# Designing a minibinder for a Pseudomonadota multi-sensor hybrid histidine kinase

Target sequence: MSDADLNLLPLIDDEVIVELRDVMEDGFAELINIFLQDLPVQIEQLQGAIAQGNADDLYRVAHKLKSGCGSIGAPRLTELVRRLEQAGRQKTLEGAVELLRQAETVAGETVAGLQAQLN

Starting binder sequence: PERAAELLARKARDAGVAPSALDNPEVAEEMGPAFRAIFEHFARRTGLNPEAAFREIRRTMERELRQ

The predicted pose of the binder on its target:
């Protein structure tokens, strides 16, 4: 796991945001709010999967969250979730607690960045 | 609406979804609510029913796979 590579990724991909605004038009705010509403639920599911040692659930939840993060233009969070997905796929839950802690921190920063896009 | 179809096609490709699997309900669940919102926006703007909307996205995916 390389923290240096993670920091090279932006929290918000401006090119994706520009594209979403163009495609969604006046639906852009609703799209952002759907993601923001769903994100804490999915993080709670990751926490539960790790706490219970359920690698299959970790994989499934992380895979879905990775897609959502990529779709909304959150590359740093996407990479952390990809690492959680890999941990679930490989059934190597050692280190998943730290990955989740990092994902929670970056998720908070990502939420703030996306909320700023609504103004 | 052409940009919306291209966006949806790209997101499906990046997720590893084959064009023939695009309308599979399990795939839709896997893609999540953001993808669904974009898809519904696309269908609304074009006036396409869901089957026709999926067909247009699949066609876009197939075109991009060739180039």
């Amino acid at each position: 796991m390389s923290d240096a590579d993670l920091n090279l990724l932006p929290l918000i991909d401006d090119e994706v945001i520009v594209e979403l605004r163009d495609v969604m038009e006046d639906g852009f705010a609703e799209l952002i709010n759907i993601f923001l509403q769903d994100l804490p639920v999915q993080i709670e599911q990751l926490q539960g999967a790790i706490a219970q040692g359920n690698a299959d659930d970790l994989y499934r939840v992380a895979h879905k969250l990775k897609s959502g993060c990529g779709s909304i233009g959150a590359p740093r969070l996407t990479e952390l979730v990809r690492r959680l997905e890999q941990a679930g796929r490989q059934k190597t839950l050692e280190g998943a607690v730290e990955l989740l802690r990092q994902a929670e921190t970056v998720a908070g920063e990502t939420v703030a960045g996306l909320q700023a896009q609504l103004n | 609406p052409e940009r919306a179809a291209e966006l949806l096609a790209r997101k499906a490709r990046d997720a590893g979804v084959a064009p023939s699997a695009l309308d599979n309900p399990e795939v839709a669940e896997e893609m999540g609510p953001a993808f669904r919102a974009i898809f519904e926006h696309f269908a609304r703007r074009t006036g396409l029913n869901p089957e026709a909307a999926f067909r247009e996205i699949r066609r876009t995916m197939e075109r991009e796979l060739r180039q």

All structures and binding outcomes here are computational predictions, not measurements.

## Design 1: Arg10Tyr and Arg45Lys

The binder's Arg10 (helix 1) and Arg45 (helix 3) form salt bridges with target Glu19 and Glu25, respectively. For the Arg10Tyr/Arg45Lys variant, predicted affinity declines. No reliable pose emerges. Tyrosine gives up the positive charge and lysine has less reach than arginine, so either could be responsible.

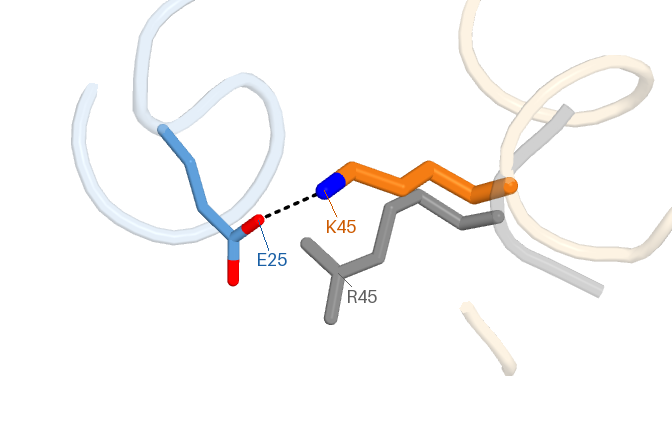
Arg45Lys near target Glu25, with the old side chain gray, the new one orange and target residues blue. In every panel, a dashed line is a polar contact in that particular model; the text follows the consensus of the predictions, so the two can differ.

## Design 2: Ile38Phe and Arg45Ser

On binder helix 3, Ile38 rests against target Met24 and Leu31, while Arg45 pairs with target Glu25. These substitutions shift predicted binding very unfavorably, leaving the pose uncertain. Phenylalanine may crowd the hydrophobic patch, and serine cannot form a salt bridge.

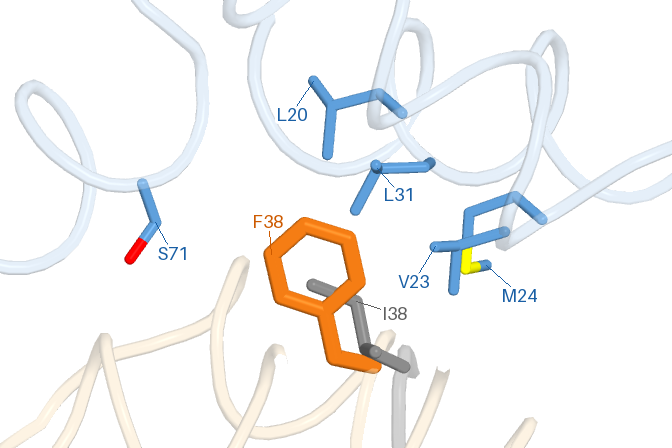
Ile38Phe with target Leu20, Met24 and Leu31.

## Design 3: Arg3Ile and Arg10Lys

These two helix 1 arginines pair with target Asp22 and Glu19, respectively. The binder bearing both substitutions is predicted to engage less tightly than the starting design. Its placement is unresolved, but removing one charge and shortening another plausibly weakens its hold on these acidic residues.

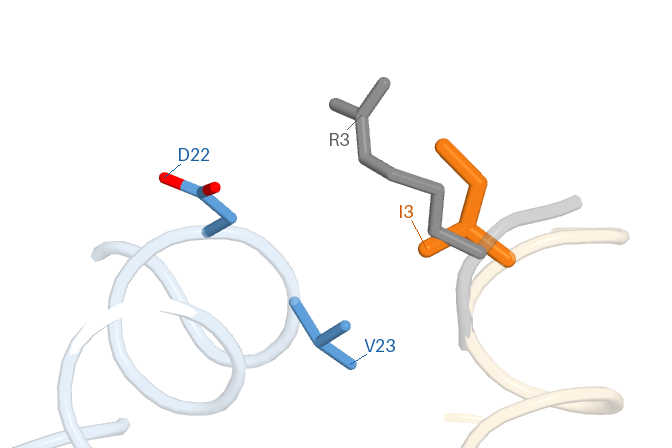
Arg3Ile with target Asp22 and Val23.

## Design 4: Lys11Phe and Ala15Asn

On binder helix 1, Lys11 lies against target Ser71, and Ala15 has no steady contact. For this variant, predicted affinity improves greatly, making it the best design so far.

Phe11 keeps the Ser71 contact, and Asn15 reaches target Ser67. Binder Ala4, Leu7 and Ile38 also gain packing against target Val23, Glu19 and Leu20, respectively. The binder probably seats more snugly, though neither substitution can be credited alone.

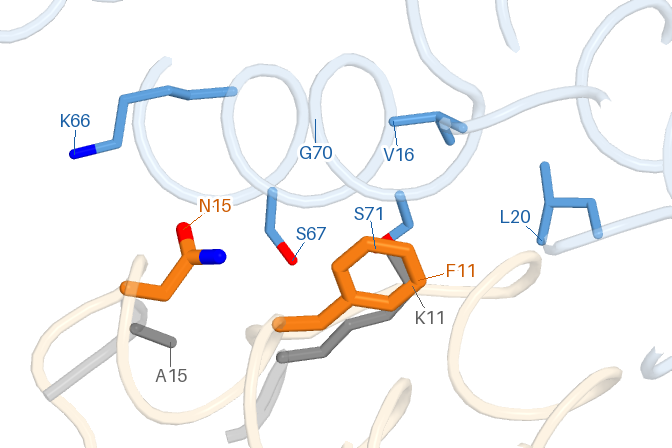
Lys11Phe and Ala15Asn with target Leu20, Ser67 and Ser71.

## Design 5: Phe11Met, Ala37His, Glu56Val and Thr60Ala

Binder Phe11 contacts target Ser71, and Ala37, on helix 3, grazes target Met24, Leu31 and Ile34. Glu56 and Thr60, on helix 4, have no steady contacts. Placed in the best design so far, these substitutions shift predicted binding sharply for the worse.

Met11 still meets Ser71, His37 lies against target Glu30, Leu31 and Ile34, and binder Asn15 gains a hydrogen bond to target Ser67. However, the packing just gained by binder Ala4, Leu7 and Ile38 disappears. Polar histidine may suit this largely hydrophobic patch poorly.

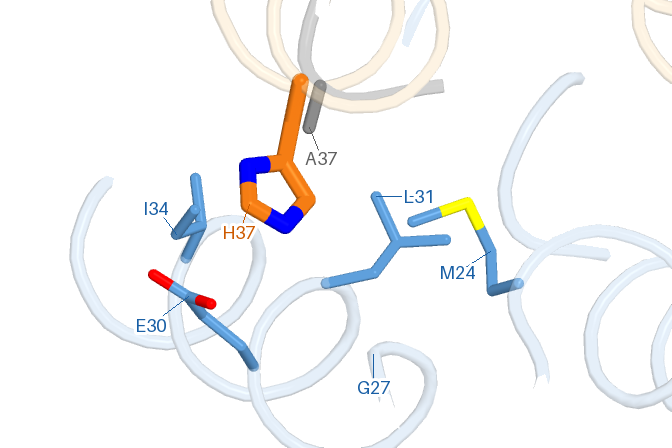
Ala37His with target Glu30, Leu31 and Ile34.

## Design 6: Arg10Gln and Ala34Gly

Binder Arg10 pairs with target Glu19, while Ala34, on helix 3, brushes target Leu31 and Ser71. This binder is predicted to engage far less tightly than the best design so far. No dependable pose is found. Glutamine lacks the charge for a salt bridge, and glycine may loosen the helix.

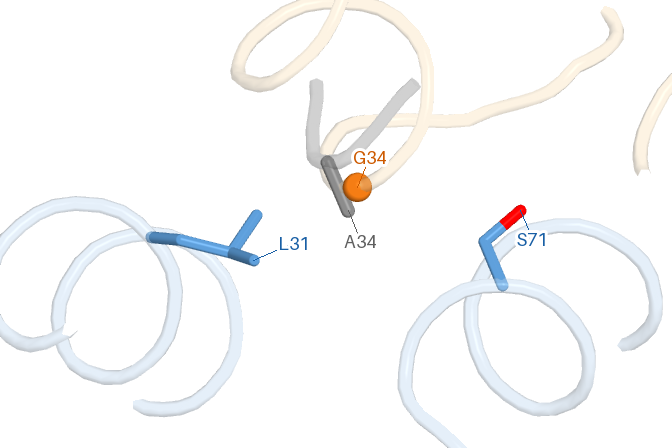
Ala34Gly with target Leu31 and Ser71.

## Design 7: Phe11Ile, Ala34Val, Ala37Phe and Arg63Glu

Binder Phe11 contacts target Ser71, both alanines only skim the surface around target Leu31, and Arg63, on helix 4, has no steady contact. For this variant, predicted affinity improves, and it becomes the best design so far.

Val34 packs against target Leu31, Phe35 and Gly68, and Phe37 covers target Met24, Glu30, Leu31 and Ile34. Ile11 retains Ser71, while Glu63 finds no partner. Binder Asn15 gains a hydrogen bond to target Ser67, and Arg3 adds packing against target Asp22. Filling the hydrophobic patch likely helps, even though the extra contacts of binder Ala4, Leu7 and Ile38 are lost.

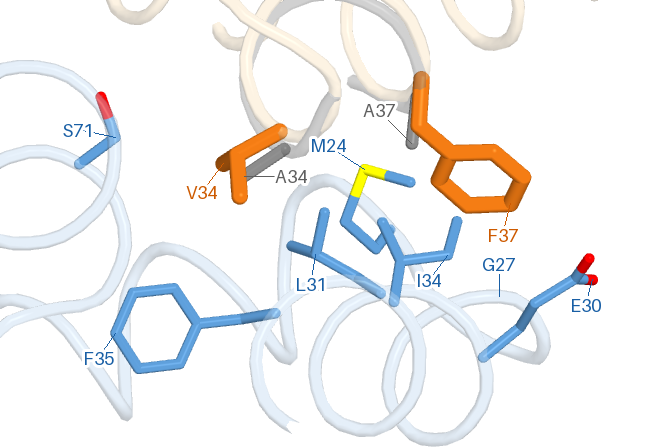
Ala37Phe and Ala34Val with target Met24, Leu31, Ile34 and Phe35.

## Design 8: Arg3Phe and Leu7Ile

Binder Arg3 forms a salt bridge with target Asp22, and Leu7 rests on target Val23. These substitutions move predicted binding in a strongly unfavorable direction.

Both new side chains reach Val23, and Ile7 also meets target Glu19. The added packing apparently cannot offset two lost salt bridges, the one to Asp22 and another between binder Glu29 and target Lys64.

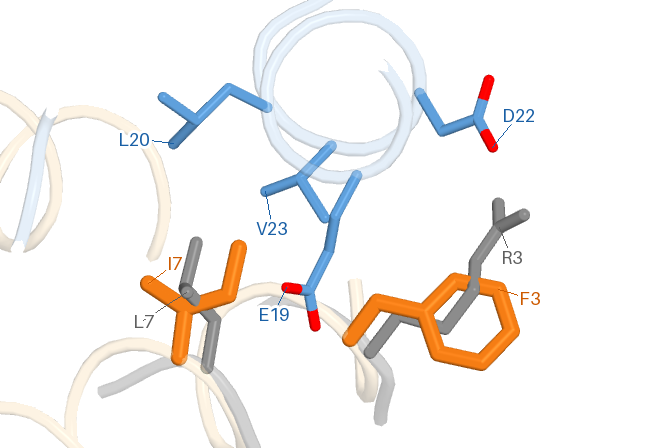
Leu7Ile and Arg3Phe with target Glu19, Asp22 and Val23.

## Design 9: Ile11Val and Gly32Ala

Binder Ile11 contacts target Ser71, and Gly32, in the loop before helix 3, grazes target Lys64. The resulting binder is predicted to engage much less tightly than the best design so far.

Val11 keeps its contact and Ala32 presses against Lys64, but binder Glu29 loses its salt bridge and Pro33 leaves target Ile34. The loop may need glycine's small size or backbone freedom.

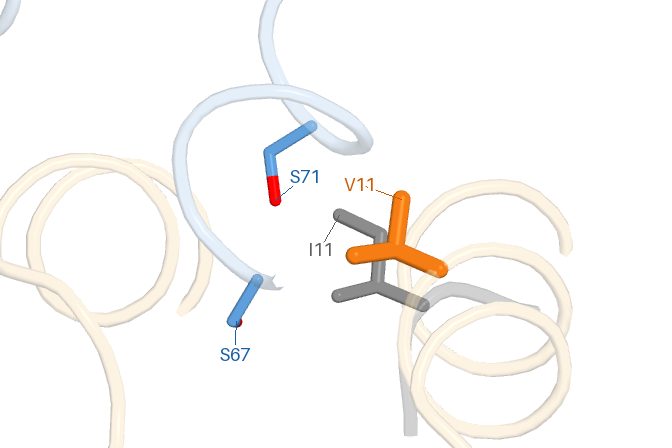
Ile11Val with target Ser67 and Ser71.

## Design 10: Glu30Tyr and Ile38Asp

Binder Glu30, on helix 2, lightly touches target His63 and Lys64, while Ile38 sits against target Met24 and Leu31. For this variant, predicted affinity declines steeply. The pose is uncertain, but burying aspartate's charge among hydrophobic side chains is a likely cost.

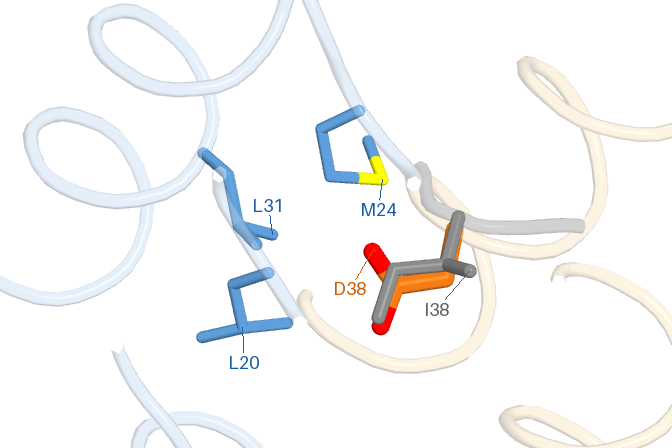
Ile38Asp with target Leu20, Met24 and Leu31.

## Design 11: Phe37Ala, Glu40Arg, His41Glu and Phe42Tyr

Binder Phe37 covers the hydrophobic patch, and His41 contacts target Met24 and hydrogen-bonds to the backbone of target Val23. Their helix 3 neighbors Glu40 and Phe42 have no steady contacts. Together, the substitutions shift predicted binding unfavorably.

Ala37 and Arg40 only graze the target, and Tyr42 stays clear. Glu41 keeps Met24, but the hydrogen bond to Val23 now comes from binder Arg45, and the Glu29 salt bridge breaks. Losing the ring at position 37 probably contributes.

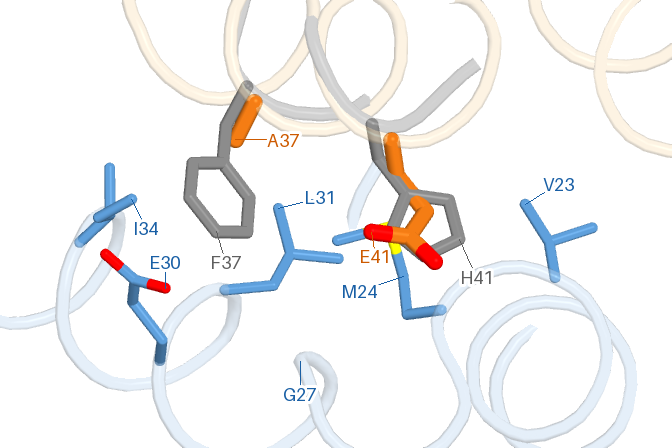
Phe37Ala and His41Glu with target Val23, Met24, Leu31 and Ile34.

## Design 12: Asn15Gln, Glu30Val, Val34Ile and Phe37Tyr

Binder Asn15 hydrogen-bonds to target Ser67, Glu30 brushes target His63 and Lys64, and Val34 and Phe37 flank target Leu31. This binder is predicted to engage less tightly than the best design so far.

Gln15 moves its hydrogen bond to His63, Ile34 adds target Ser71, and Val30 and Tyr37 keep their predecessors' contacts. Binder Glu29 and Pro33 lose target Lys64 and Asp38, respectively, suggesting that the larger side chains nudge the binder out of position.

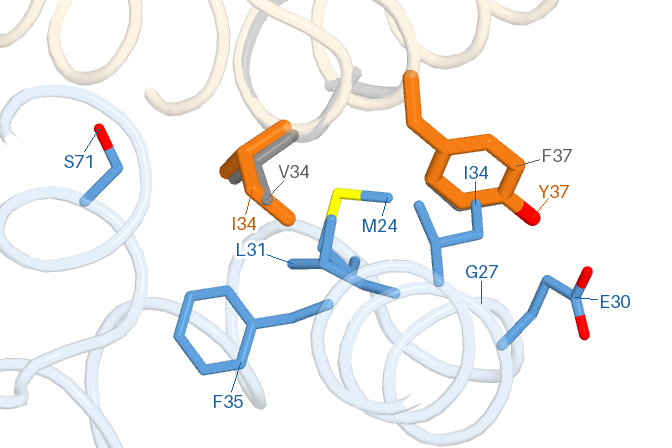
Phe37Tyr and Val34Ile with target Met24, Leu31, Phe35 and Ser71.

## Design 13: Ala4Val, Glu29Asp, Met31Asn and Gly32Ser

Binder Ala4 grazes target Val23. Glu29 pairs with target Lys64, which Gly32 brushes, and the backbone of Met31 hydrogen-bonds to target Ser67. For this variant, predicted affinity falls sharply.

Val4 packs against Val23, but Asp29, Asn31 and Ser32 make only glancing contacts, and both polar links vanish. Binder Pro33 leaves target Ile34, and Arg45 takes over the hydrogen bond from His41. Aspartate may be too short for Lys64, and the loop may change shape.

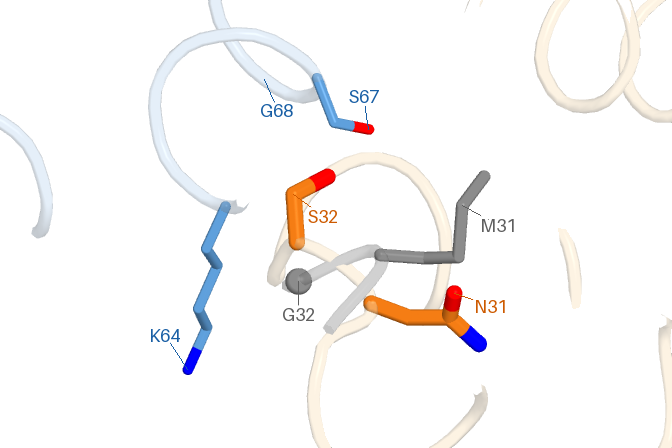
Gly32Ser and Met31Asn with target Lys64, Ser67 and Gly68.

## Design 14: Phe37Ile and Ile38Val

Both binder residues contact target Met24 and Leu31, with Phe37 also reaching target Glu30 and Ile34. Placed in the best design so far, the substitutions shift predicted binding for the worse.

Ile37 retains only Leu31 and Ile34, and Val38 only Met24. Binder Val34 trades target Phe35 for Ser71, while Asn15 and Pro33 lose packing. The smaller side chains probably underfill the patch.

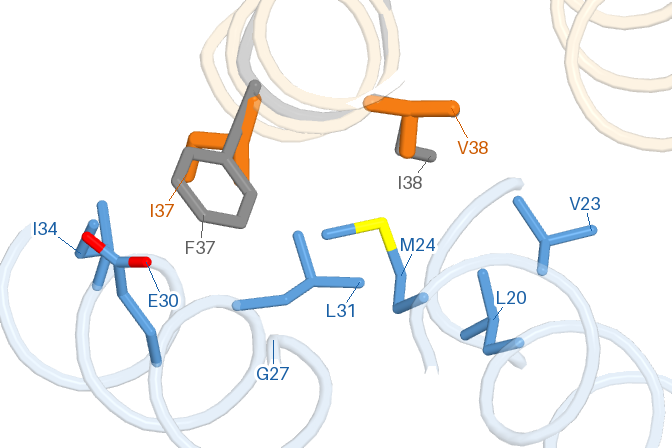
Phe37Ile and Ile38Val with target Met24, Leu31 and Ile34.

## Design 15: Glu2Ser and Ala43Met

Neither binder Glu2, at the N-terminus, nor Ala43, on helix 3, steadily touches the target. The binder bearing these substitutions is predicted to engage more tightly and becomes the best design so far. Neither new side chain makes a steady contact either, so the contacts do not explain the gain.

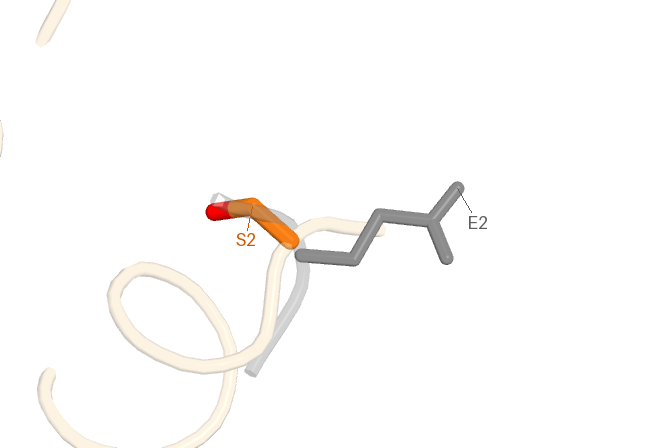
Glu2Ser, with no target residue close enough to be drawn.

## Design 16: Ala4Lys and Phe37Met

Binder Ala4 skims target Val23, and Phe37 spans target Met24, Glu30, Leu31 and Ile34. For this variant, predicted affinity drops substantially.

Met37 reaches the same residues, and Lys4 packs against Val23 and pairs with target Glu25. Binder His41 and Arg45 gain polar links to target Met24 and Asp26, respectively. These contacts leave the drop unexplained, though flexible methionine may fill the patch less well than a rigid ring.

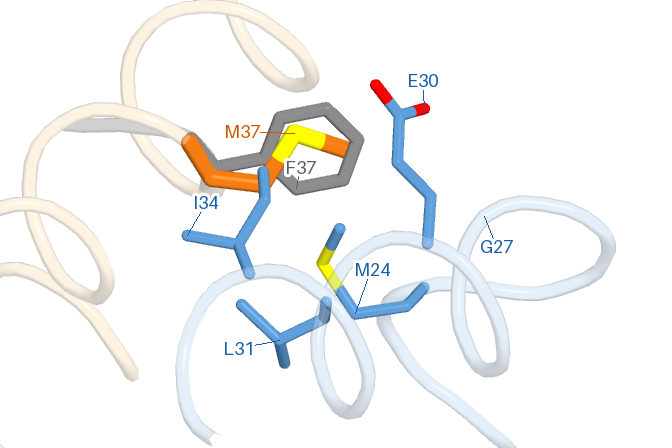
Phe37Met with target Met24, Glu30, Leu31 and Ile34.

## The best design and what this target wants

Design 15 is the best overall, with far stronger predicted binding than the start and a confidently modelled interface. It carries Glu2Ser, Lys11Ile, Ala15Asn, Ala34Val, Ala37Phe, Ala43Met and Arg63Glu.

Final binder sequence: PSRAAELLARIARDNGVAPSALDNPEVAEEMGPVFRFIFEHFMRRTGLNPEAAFREIRRTMEEELRQ

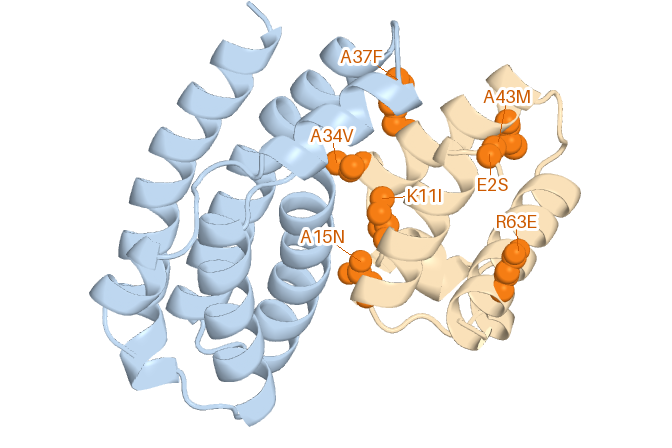
The final complex, with the target pale blue, the binder pale orange and side chains that differ from the start as orange spheres.

The predictions favor a closely fitted hydrophobic center: binder Pro33, Val34, Phe37 and Ile38 against the patch formed by target Met24, Leu31, Ile34 and Phe35. Binder Leu7 and Ile11 add packing against target Val23 and Ser71.

Around that center, they favor arginines at binder positions 3, 10 and 45, facing target Asp22, Glu19 and Glu25, and glutamate at 29, facing target Lys64. Binder Asn15 and the Met31 backbone hydrogen-bond to target Ser67, as His41 does to the target Val23 backbone.

Because substitutions always come in groups, individual preferences remain inferences. Still, the predictions argue against replacing those arginines or Gly32, shortening Glu29, swapping Phe37 for another side chain, or putting a charge or bulky ring at binder position 38.